The target was USG-1 protein homolog (usg) from Azotobacter vinelandii.

Target sequence: MSPAIDIAIVGATGTVGAAIVEILEERDFPVGQLHLLASPASAGKSVSFKGRNLRVKSIEAFDFAQVRLVFFAAGQAVTRQYASQARAAGCMLVDLSGALPLQQAPRVVAEVNPQVLEKLEAPCQVTSPASQVVALALALAPLRPLVRWRHLGVTACLPVSSLGREGVAELARQTTELLNGRPPKPRFFDRQIAFNLLGRVGDSDTAGHTGLERRLVEESRQVLDAPELKISVTCLMAPVFFGDSLSLAVQASQAIDPSAVRAALERAPGLELIEPDDCPTVIGDAVGQDVAYVGRVRTGVDDACELDLWIASDNVRKGSALNAVQLAELLIKQGR

Starting minibinder sequence: SEDQVMELFYRALRIWFIAFKLMRQGDKEGAIKKLEEAKKIFEEIKRLNPDDPEIKELVKKIDELIEEVKRGDPNALEKVEELLTELFEILYELMES

The predicted pose of the binder on its target:
Amino acid sequence: MSPAIDIAIVGATGTVGAAIVEILEERDFPVGQLHLLASPASAGKSVSFKGRNLRVKSIEAFDFAQVRLVFFAAGQAVTRQYASQARAAGCMLVDLSGALPLQQAPRVVAEVNPQVLEKLEAPCQVTSPASQVVALALALAPLRPLVRWRHLGVTACLPVSSLGREGVAELARQTTELLNGRPPKPRFFDRQIAFNLLGRVGDSDTAGHTGLERRLVEESRQVLDAPELKISVTCLMAPVFFGDSLSLAVQASQAIDPSAVRAALERAPGLELIEPDDCPTVIGDAVGQDVAYVGRVRTGVDDACELDLWIASDNVRKGSALNAVQLAELLIKQGR
Amino acid sequence: SEDQVMELFYRALRIWFIAFKLMRQGDKEGAIKKLEEAKKIFEEIKRLNPDDPEIKELVKKIDELIEEVKRGDPNALEKVEELLTELFEILYELMES
């Protein structure tokens, strides 16, 4: 029986932080003391855990020497501000924000590259990658032995929940405004998101790429152990509450056998292959599930060396909180 | 508090979509569990907004839906979808108040 471990969750009142609490309970993680941390404005709220009510505390007053494991489930700025304190206190860190450098806190997907955890120096720092990287890695890792990859094209359709509860509230508000015959009043987005698509998520740099797009490139290369892979990414905001939807186009140096691909996907951990004449959806399949869903597996229209596929995945659960808890489970199994 | 109500609504909405998924999969016990979780959240929202008749009516409709799922009513899935519109209407009213 694993000894209990004292844990802090930074961002405990946010979407992903709350999901971490739920998953720790569901999986009977050996939790000792559980400290729920948030901004001073969110402090004082109550969260149920294993029949007990835990009070959310302000992160500003928290002493990280009280815990051995910290989940950073808030924004990048919070991780940058507090990660050094937690590390100096000897804590293992599981960051979900992506603020920590790839070399110091490698990106790990539990089913894809768990061996990376074995090489970490204590106190361990690891990052659960962007939810879209979790999803694409689950689908693509089983295919790496089959073909030599030359290029990966990614179109990622992000749900508004990827921007937190305010994104969810804004889509709901605008949808209701439009259905009641009122003009939408954008407050969180700079324009209408209801019944629309926004072809950019976040600000572009001088070369025209957003930070998220660059993050997906860098994290995908590391997770797939493919540092030379050329990757093209477009992230768009879809008028969808929950779940990532991804279109993937893989160009290989040789013809791809679709039967071999489907066989590999059927055996792949963390993944469910949908029937050939169907397409997975976030609302119909992925939300609330512990696996990512893949379908529409086919070669290119005029190119047997191209493979196209579609993924639906829960951005909050499998793509974020569940992967992070799985990383923590692996770390404690190693005696860390 | 408006922030507290919005957090409860967010949680309920996510649970609602999970219940929908479970119903499509034929997992009646899982769906009932999630609908009961959603009902508890709306009962808390009702406690915070005791004079809102739409919230009271929604809780009753969730009870009716749970019973329909238990009996295997073929229309239960459509009713989950219909109640989603009411969830959005309640959210809109709460954000405007």
């Amino acid at each position: 029986m694993s000894p209990a471990i004292d844990i802090a969750i930074v961002g405990a009142t946010g979407t992903v932080g709350a999901a971490i609490v739920e998953i720790l309970e569901e999986r009977d993680f050996p939790v000792g003391q559980l400290h729920l941390l948030a901004s001073p404005a969110s402090a004082g709220k109550s969260v149920s855990f294993k029949g007990r009510n835990l009070r959310v505390k302000s992160i500003e007053a928290f002493d990280f020497a009280q815990v051995r494991l910290v989940f950073f489930a808030a924004g990048q700025a919070v991780t940058r501000q507090y990660a050094s304190q937690a590390r100096a206190a000897g804590c293992m860190l599981v960051d979900l924000s992506g603020a920590l450098p790839l070399q110091q806190a490698p990106r790990v997907v539990a089913e894809v590259n768990p061996q990376v955890l074995e090489k970490l120096e204590a106190p361990c720092q690891v990052t659960s990658p962007a939810s879209q990287v979790v999803a694409l890695a689950l689908a693509l890792a089983p295919l790496r032995p089959l073909v030599r990859w030359r290029h990966l094209g990614v179109t990622a359709c992000l749900p508004v929940s990827s921007l937190g509860r305010e994104g969810v509230a804004e889509l709901a508000r605008q949808t209701t405004e439009l259905l009641n015959g009122r003009p939408p009043k954008p407050r969180f987005f700079d324009r209408q998101i209801a019944f629309n698509l926004l072809g950019r998520v976040g600000d572009s740099d001088t070369a025209g790429h957003t930070g998220l797009e660059r993050r997906l490139v860098e994290e995908s290369r590391q997770v797939l152990d493919a540092p030379e892979l050329k990757i093209s990414v477009t992230c768009l905001m879809a008028p969808v509450f929950f779940g990532d939807s991804l279109s993937l186009a893989v160009q290989a140096s040789q013809a791809i056998d679709p039967s071999a691909v489907r066989a590999a996907l059927e055996r792949a951990p963390g993944l469910e292959l949908i029937e050939p004449d169907d397409c997975p959806t976030v609302i119909g399949d992925a939300v609330g599930q512990d696996v990512a869903y893949v379908g529409r597996v086919r070669t290119g229209v005029d190119d047997a060396c191209e493979l196209d596929l579609w993924i639906a995945s829960d951005n909050v659960r499998k793509g974020s909180a569940l992967n992070a808890v799985q990383l923590a489970e692996l770390l404690i199994k190693q005696g860390r | 508090s408006e922030d507290q109500v919005m957090e409860l609504f967010y949680r309920a909405l996510r649970i609602w979509f999970i219940a929908f998924k479970l119903m499509r999969q034929g997992d009646k016990e899982g769906a009932i569990k999630k609908l009961e979780e959603a009902k508890k959240i709306f009962e808390e929202i009702k406690r915070l907004n005791p004079d809102d008749p739409e919230i009271k009516e929604l809780v009753k409709k969730i009870d009716e839906l749970i019973e329909e799922v238990k009996r295997g009513d073929p229309n239960a899935l459509e009713k989950v979808e219909e109640l989603l519109t009411e969830l959005f209407e309640i959210l809109y009213e709460l954000m405007e108040s």

All structures and binding outcomes described here were computed, and none was measured.

The first variant combined Y10A and K21F in helix 1 of the binder with E89H and E96N in helix 4. The starting design had no reliable placement on the target, so the old residues had no assignable contacts. The variant fared just as poorly in the prediction, and the start remained the running best. It too lacked a credible binding mode, leaving the individual changes uninterpretable.

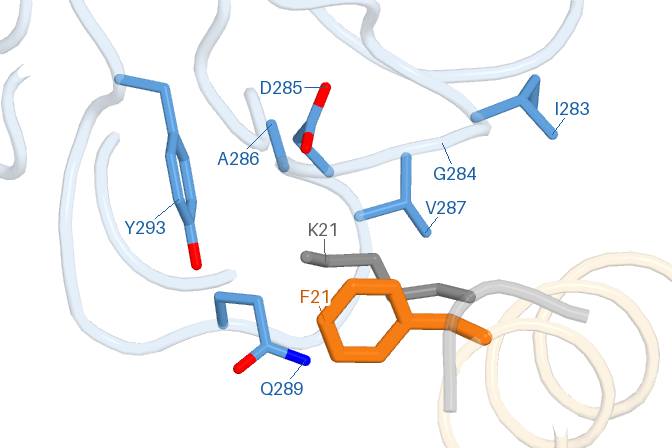
Binder change K21F is shown near target I283, G284, D285, V287 and Q289, with the old side chain gray, the new one orange and target residues blue. In every panel, a dashed line is a polar contact in that particular model; only those that persist from model to model count as bonds in the text.

The next variant, again made from the unplaced start, carried M6L and K21R in helix 1 and I90L and L91I in helix 4. It came out far ahead in the prediction and became the running best. Binder L6 lay against target R165 and E166, while binder R21 rested on target loop residues G284 and Q289 and hydrogen-bonded to the backbone of V287. Binder I91 only grazed target A172, and L90 had no consistent partner. Arginine reaches farther than lysine and offers more hydrogen-bond donors, which may have helped anchor it on the loop, although no single change could be credited.

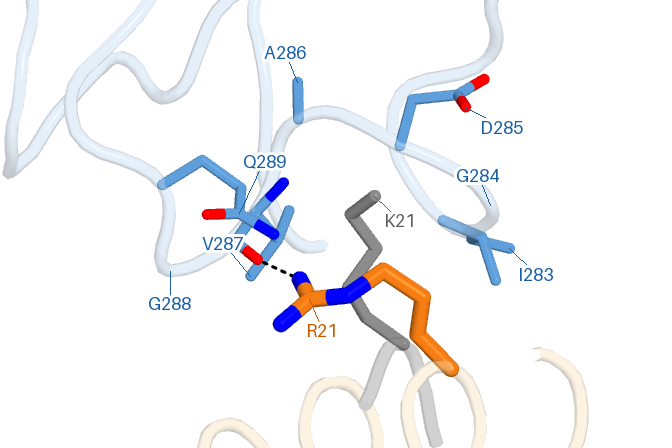
Binder change K21R is shown beside target residues I283 through Q289.

M95E replaced a helix 4 methionine that had no lasting contact with the target. This variant was expected to be a much weaker binder and was discarded. The new glutamate formed a salt bridge with target R173. Elsewhere, binder D3 paired with target R165, binder Q4 met target K45, and binder Y10 hydrogen-bonded to target T15. However, binder F9 lost target V168 and A172, and binder F88 lost target T175. The binder appeared to have shifted, gaining polar contacts that did not repay the loss of aromatic packing.

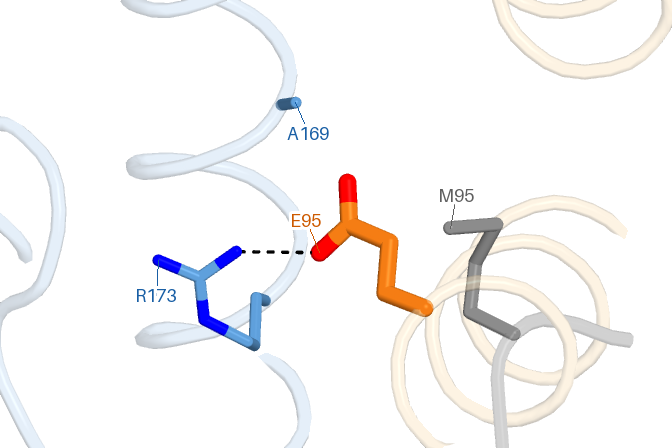
Binder change M95E is shown with target A169 and R173.

L6M and L90I then restored two starting residues, and I91F placed an aromatic ring in helix 4. In the running best, L6 touched target R165 and E166, L90 had no stable contact, and I91 brushed target A172. The prediction put this variant ahead, and it became the running best, differing from the start only by K21R and L91F. M6 kept the leucine's partners and added target A169, F91 packed against target A169 and A172, and I90 made no regular contact. Small alanine side chains leave room on a helix surface, which the methionine and the ring plausibly covered better. Their contributions were not separated.

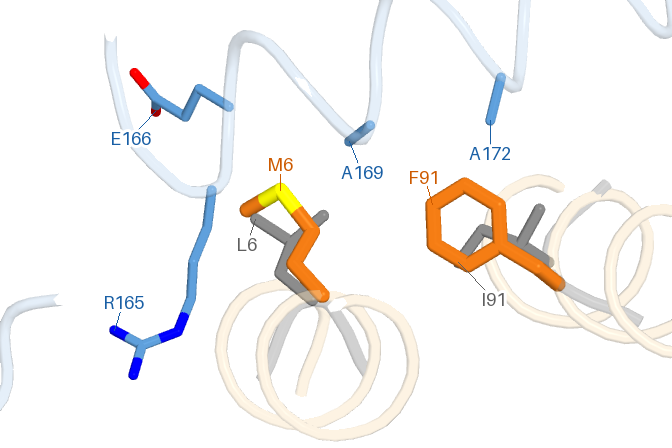
Binder changes L6M and I91F are shown with target R165, E166, A169 and A172.

L83F and F91L were introduced together in helix 4, where L83 had no persistent target contact and F91 covered target A169 and A172. The pair fell far behind in the prediction and was not kept. The binder could no longer be placed reliably. Losing the ring may have contributed, but an earlier design had docked with isoleucine at position 91, so a ring was not always required. The added bulk at position 83 could also have disturbed the binder's own packing.

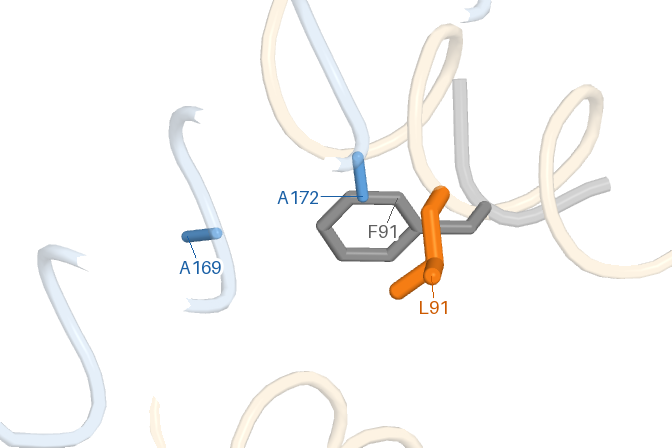
Binder change F91L is shown with target A169 and A172.

E7M altered a helix 1 glutamate that only skimmed target R165, and the accompanying D52N altered a binder loop residue with no regular target partner. Predicted binding was about the same, so the running best stood. M7 packed against target T15 and R165, whereas N52 remained uninvolved. Binder D3 gained salt bridges with target K45 and R165, and binder R21 gained a hydrogen bond to the backbone of target D285. These added contacts did not explain the flat result.

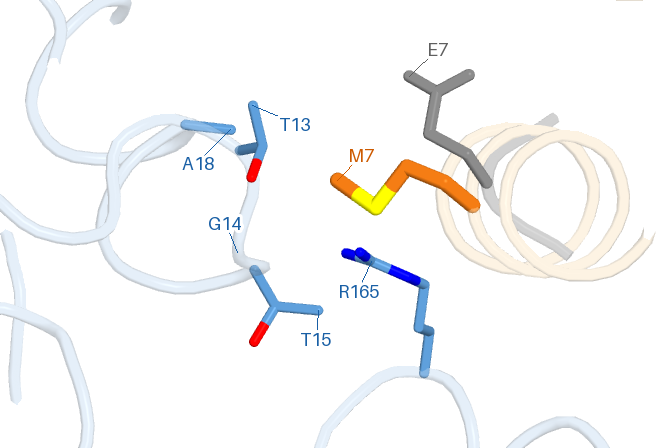
Binder change E7M is shown with target T13, G14, T15, A18 and R165.

E7M was next combined with Q4E in helix 1 and D51S in the loop. Of the old residues, only E7 reached the target, marginally, at R165. This variant finished roughly level in the prediction and was not carried forward. M7 again lay against target T15 and R165, and binder D3 again paired with target K45 and R165, while binder E4 just reached target K45. The contacts accompanying M7 thus recurred without an evident advantage.

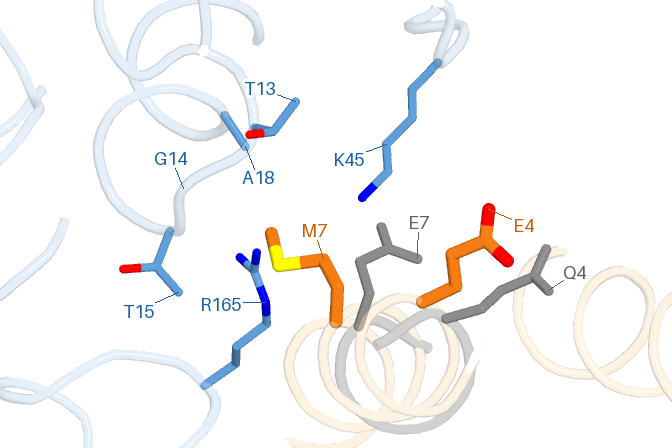
Binder changes E7M and Q4E are shown with target residues including T15, K45 and R165.

R21Q was a single change to the helix 1 arginine, which rested on target G284, D285 and Q289 and hydrogen-bonded to the V287 backbone. The result was expected to be a weaker binder, and arginine was retained. Q21 still touched target G284 and D285 and bonded to the D285 backbone, but it lacked the Q289 contact and the V287 bond. Binder I18 also lost target V287, and binder D3 came close to the like-charged target E166. The shorter, neutral side chain probably held this loop less effectively, letting helix 1 settle less favorably.

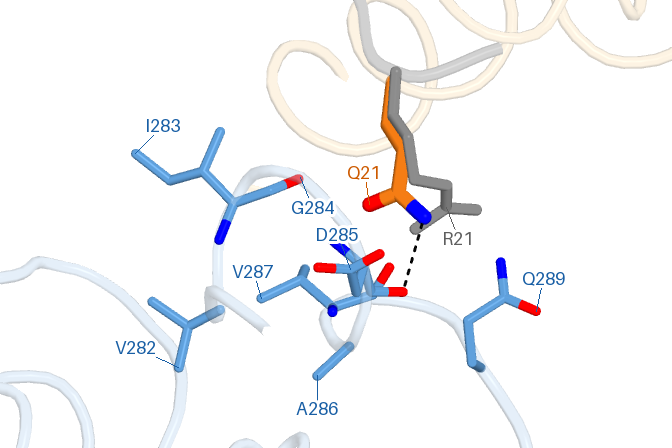
Binder change R21Q is shown with target residues including G284, D285, V287 and Q289.

Another variant joined Q4E and E7M with A12F, all in helix 1. Neither Q4 nor A12 had a consistent target contact, and E7 lightly touched target R165. It came out slightly ahead in the prediction and became the running best. M7 packed against target T15 and R165, and binder D3 formed salt bridges with target K45 and R165. Binder E89 gained a hydrogen bond to target N180, while binder R21 lost target D285. Neither E4 nor F12 engaged the target steadily. Because Q4E and E7M had made little difference alongside D51S, an indirect effect of F12 on the binder's packing was plausible, though it was never tested alone.

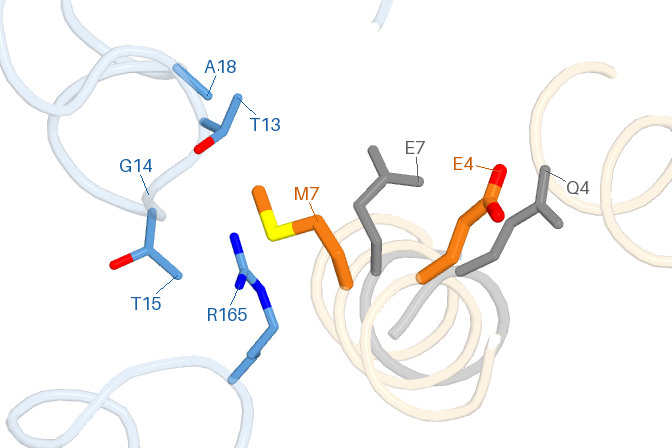
Binder changes E7M and Q4E are shown with target T13, G14, T15, A18 and R165.

Y10Q, R14T, F88N and Y92E changed both contacting helices at once. In helix 1, Y10 had lain against target T15, R165, V168 and F242, and R14 had touched target F242 and formed a salt bridge with D314. In helix 4, F88 had covered target A172 and F241, while Y92 had met target R173, T176, E177 and R182, hydrogen-bonding to E177. The prediction placed this variant far behind, and it was dropped. No dependable binding mode remained. Smaller polar side chains presumably could not replace the broad aromatic surfaces and the charge pair, but the loss could not be assigned to one position.

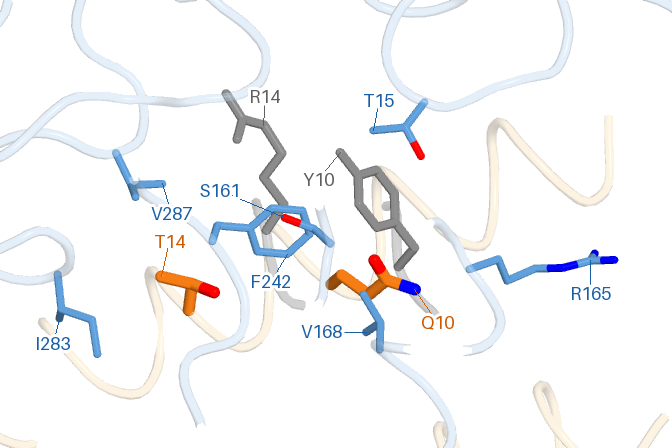
Binder changes Y10Q and R14T are shown with target residues including T15, R165, V168 and F242.

M6P, M7T, F9L and R14N all lay in helix 1. M6 had contacted target R165, E166 and A169; M7, target T15 and R165; F9, target V168 and A172; and R14, target F242 and D314. Much weaker binding was expected, leaving the running best unchanged. P6 and T7 touched only target R165, with T7 hydrogen-bonding to it. L9 met target A169 instead of the ring's partners, and N14 kept target F242 without the D314 salt bridge. Binder D3 also lost its salt bridges. Shorter side chains, the missing charge and proline's tendency to disrupt helices may all have contributed.

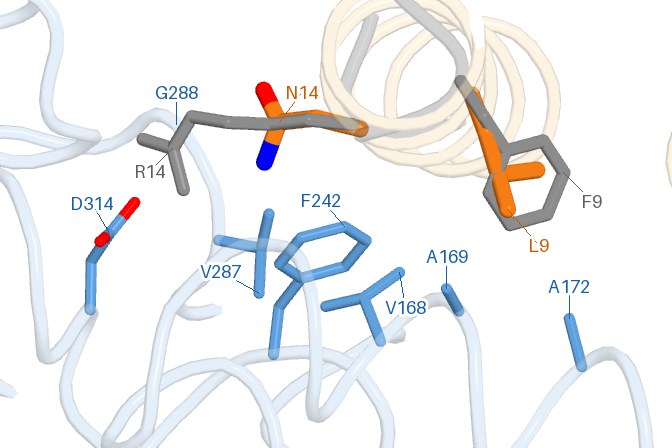
Binder changes R14N and F9L are shown with target residues including V168, A169, A172, F242 and D314.

V5L in helix 1 was combined with the loop changes N49D, D51S and D52N. None of the old residues made sustained contact with the target. This variant edged slightly ahead in the prediction and became the running best. The new residues likewise had no regular target partners, although binder R21 regained its packing against target D285. Any benefit was probably indirect, and the contacts did not reveal its source.

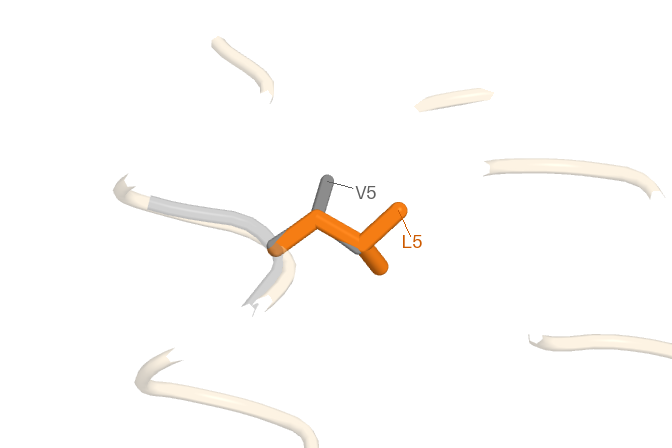
Binder change V5L is shown, with no target residue near enough to be drawn.

L13F enlarged a helix 1 leucine that sat against target loop residues F241 and F242. The variant came out behind in the prediction, so leucine stayed. F13 touched the same rings, but binder F17 lost target F241. New contacts joined binder R14 to target V316 and binder M95 to target R173, and binder R21 hydrogen-bonded to the target D285 backbone. The larger side chain may have crowded an already well-fitted aromatic cluster, at a cost these additions did not offset.

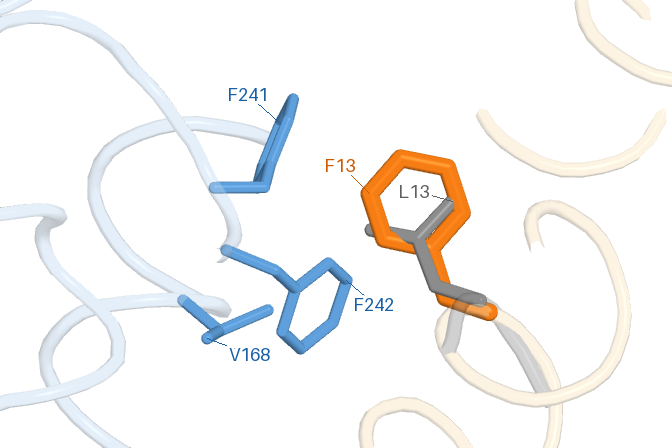
Binder change L13F is shown with target V168, F241 and F242.

L13Y, R21L and R24F were made together in helix 1. L13 had packed against target F241 and F242, R21 had engaged target G284, D285, Q289 and the V287 backbone, and R24 had grazed target G284. This variant was expected to be a far weaker binder and was set aside. It had no trustworthy placement on the target. Crowding at position 13 and the loss of hydrogen bonding at position 21 would fit the earlier single changes, but neither was isolated here, and the role of R24F was unknown.

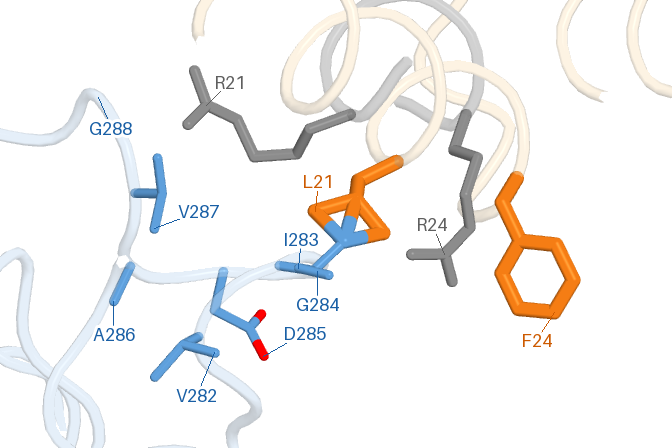
Binder changes R21L and R24F are shown with target residues V282 through G288.

The best design overall carried Q4E, V5L, E7M, A12F, K21R, N49D, D51S, D52N and L91F. It came out far ahead of the start in the prediction, with a confidently modelled interface.

Final sequence: SEDELMMLFYRFLRIWFIAFRLMRQGDKEGAIKKLEEAKKIFEEIKRLDPSNPEIKELVKKIDELIEEVKRGDPNALEKVEELLTELFEIFYELMES

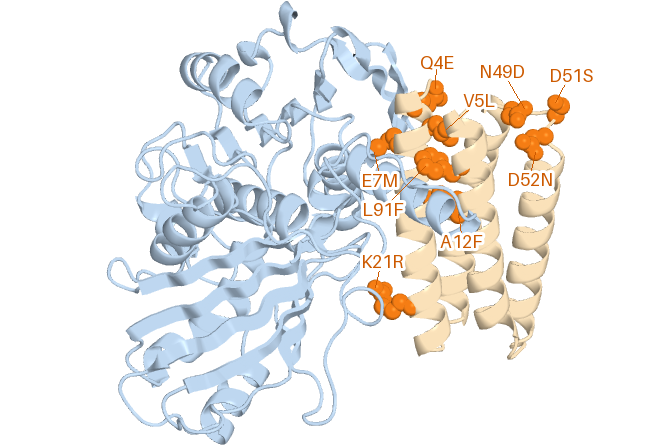
The whole final complex is shown with the target pale blue, the binder pale orange and side chains that differ from the start as orange spheres.

Overall, the predictions favored a largely hydrophobic face on binder helices 1 and 4, bordered by polar contacts. Methionines at positions 6 and 7 and aromatic residues at 9, 10, 88, 91 and 92 covered the target helix from R165 to E177, though these positions were only changed in groups. Target F241 and F242 were best served by leucine at binder position 13, beside binder F17. The target loop from G284 to Q289 favored a long hydrogen-bond donor, arginine, at position 21, with binder I18 packing nearby. Binder D3 supplied a negative charge for target K45 and R165, and binder R14 a positive one for target D314. The predictions disfavored an aromatic ring at position 13, glutamine at 21, glutamate at 95, and combinations that replaced large interface residues with smaller polar ones or proline. Added salt bridges or hydrogen bonds gave no predicted advantage when aromatic packing was lost alongside them.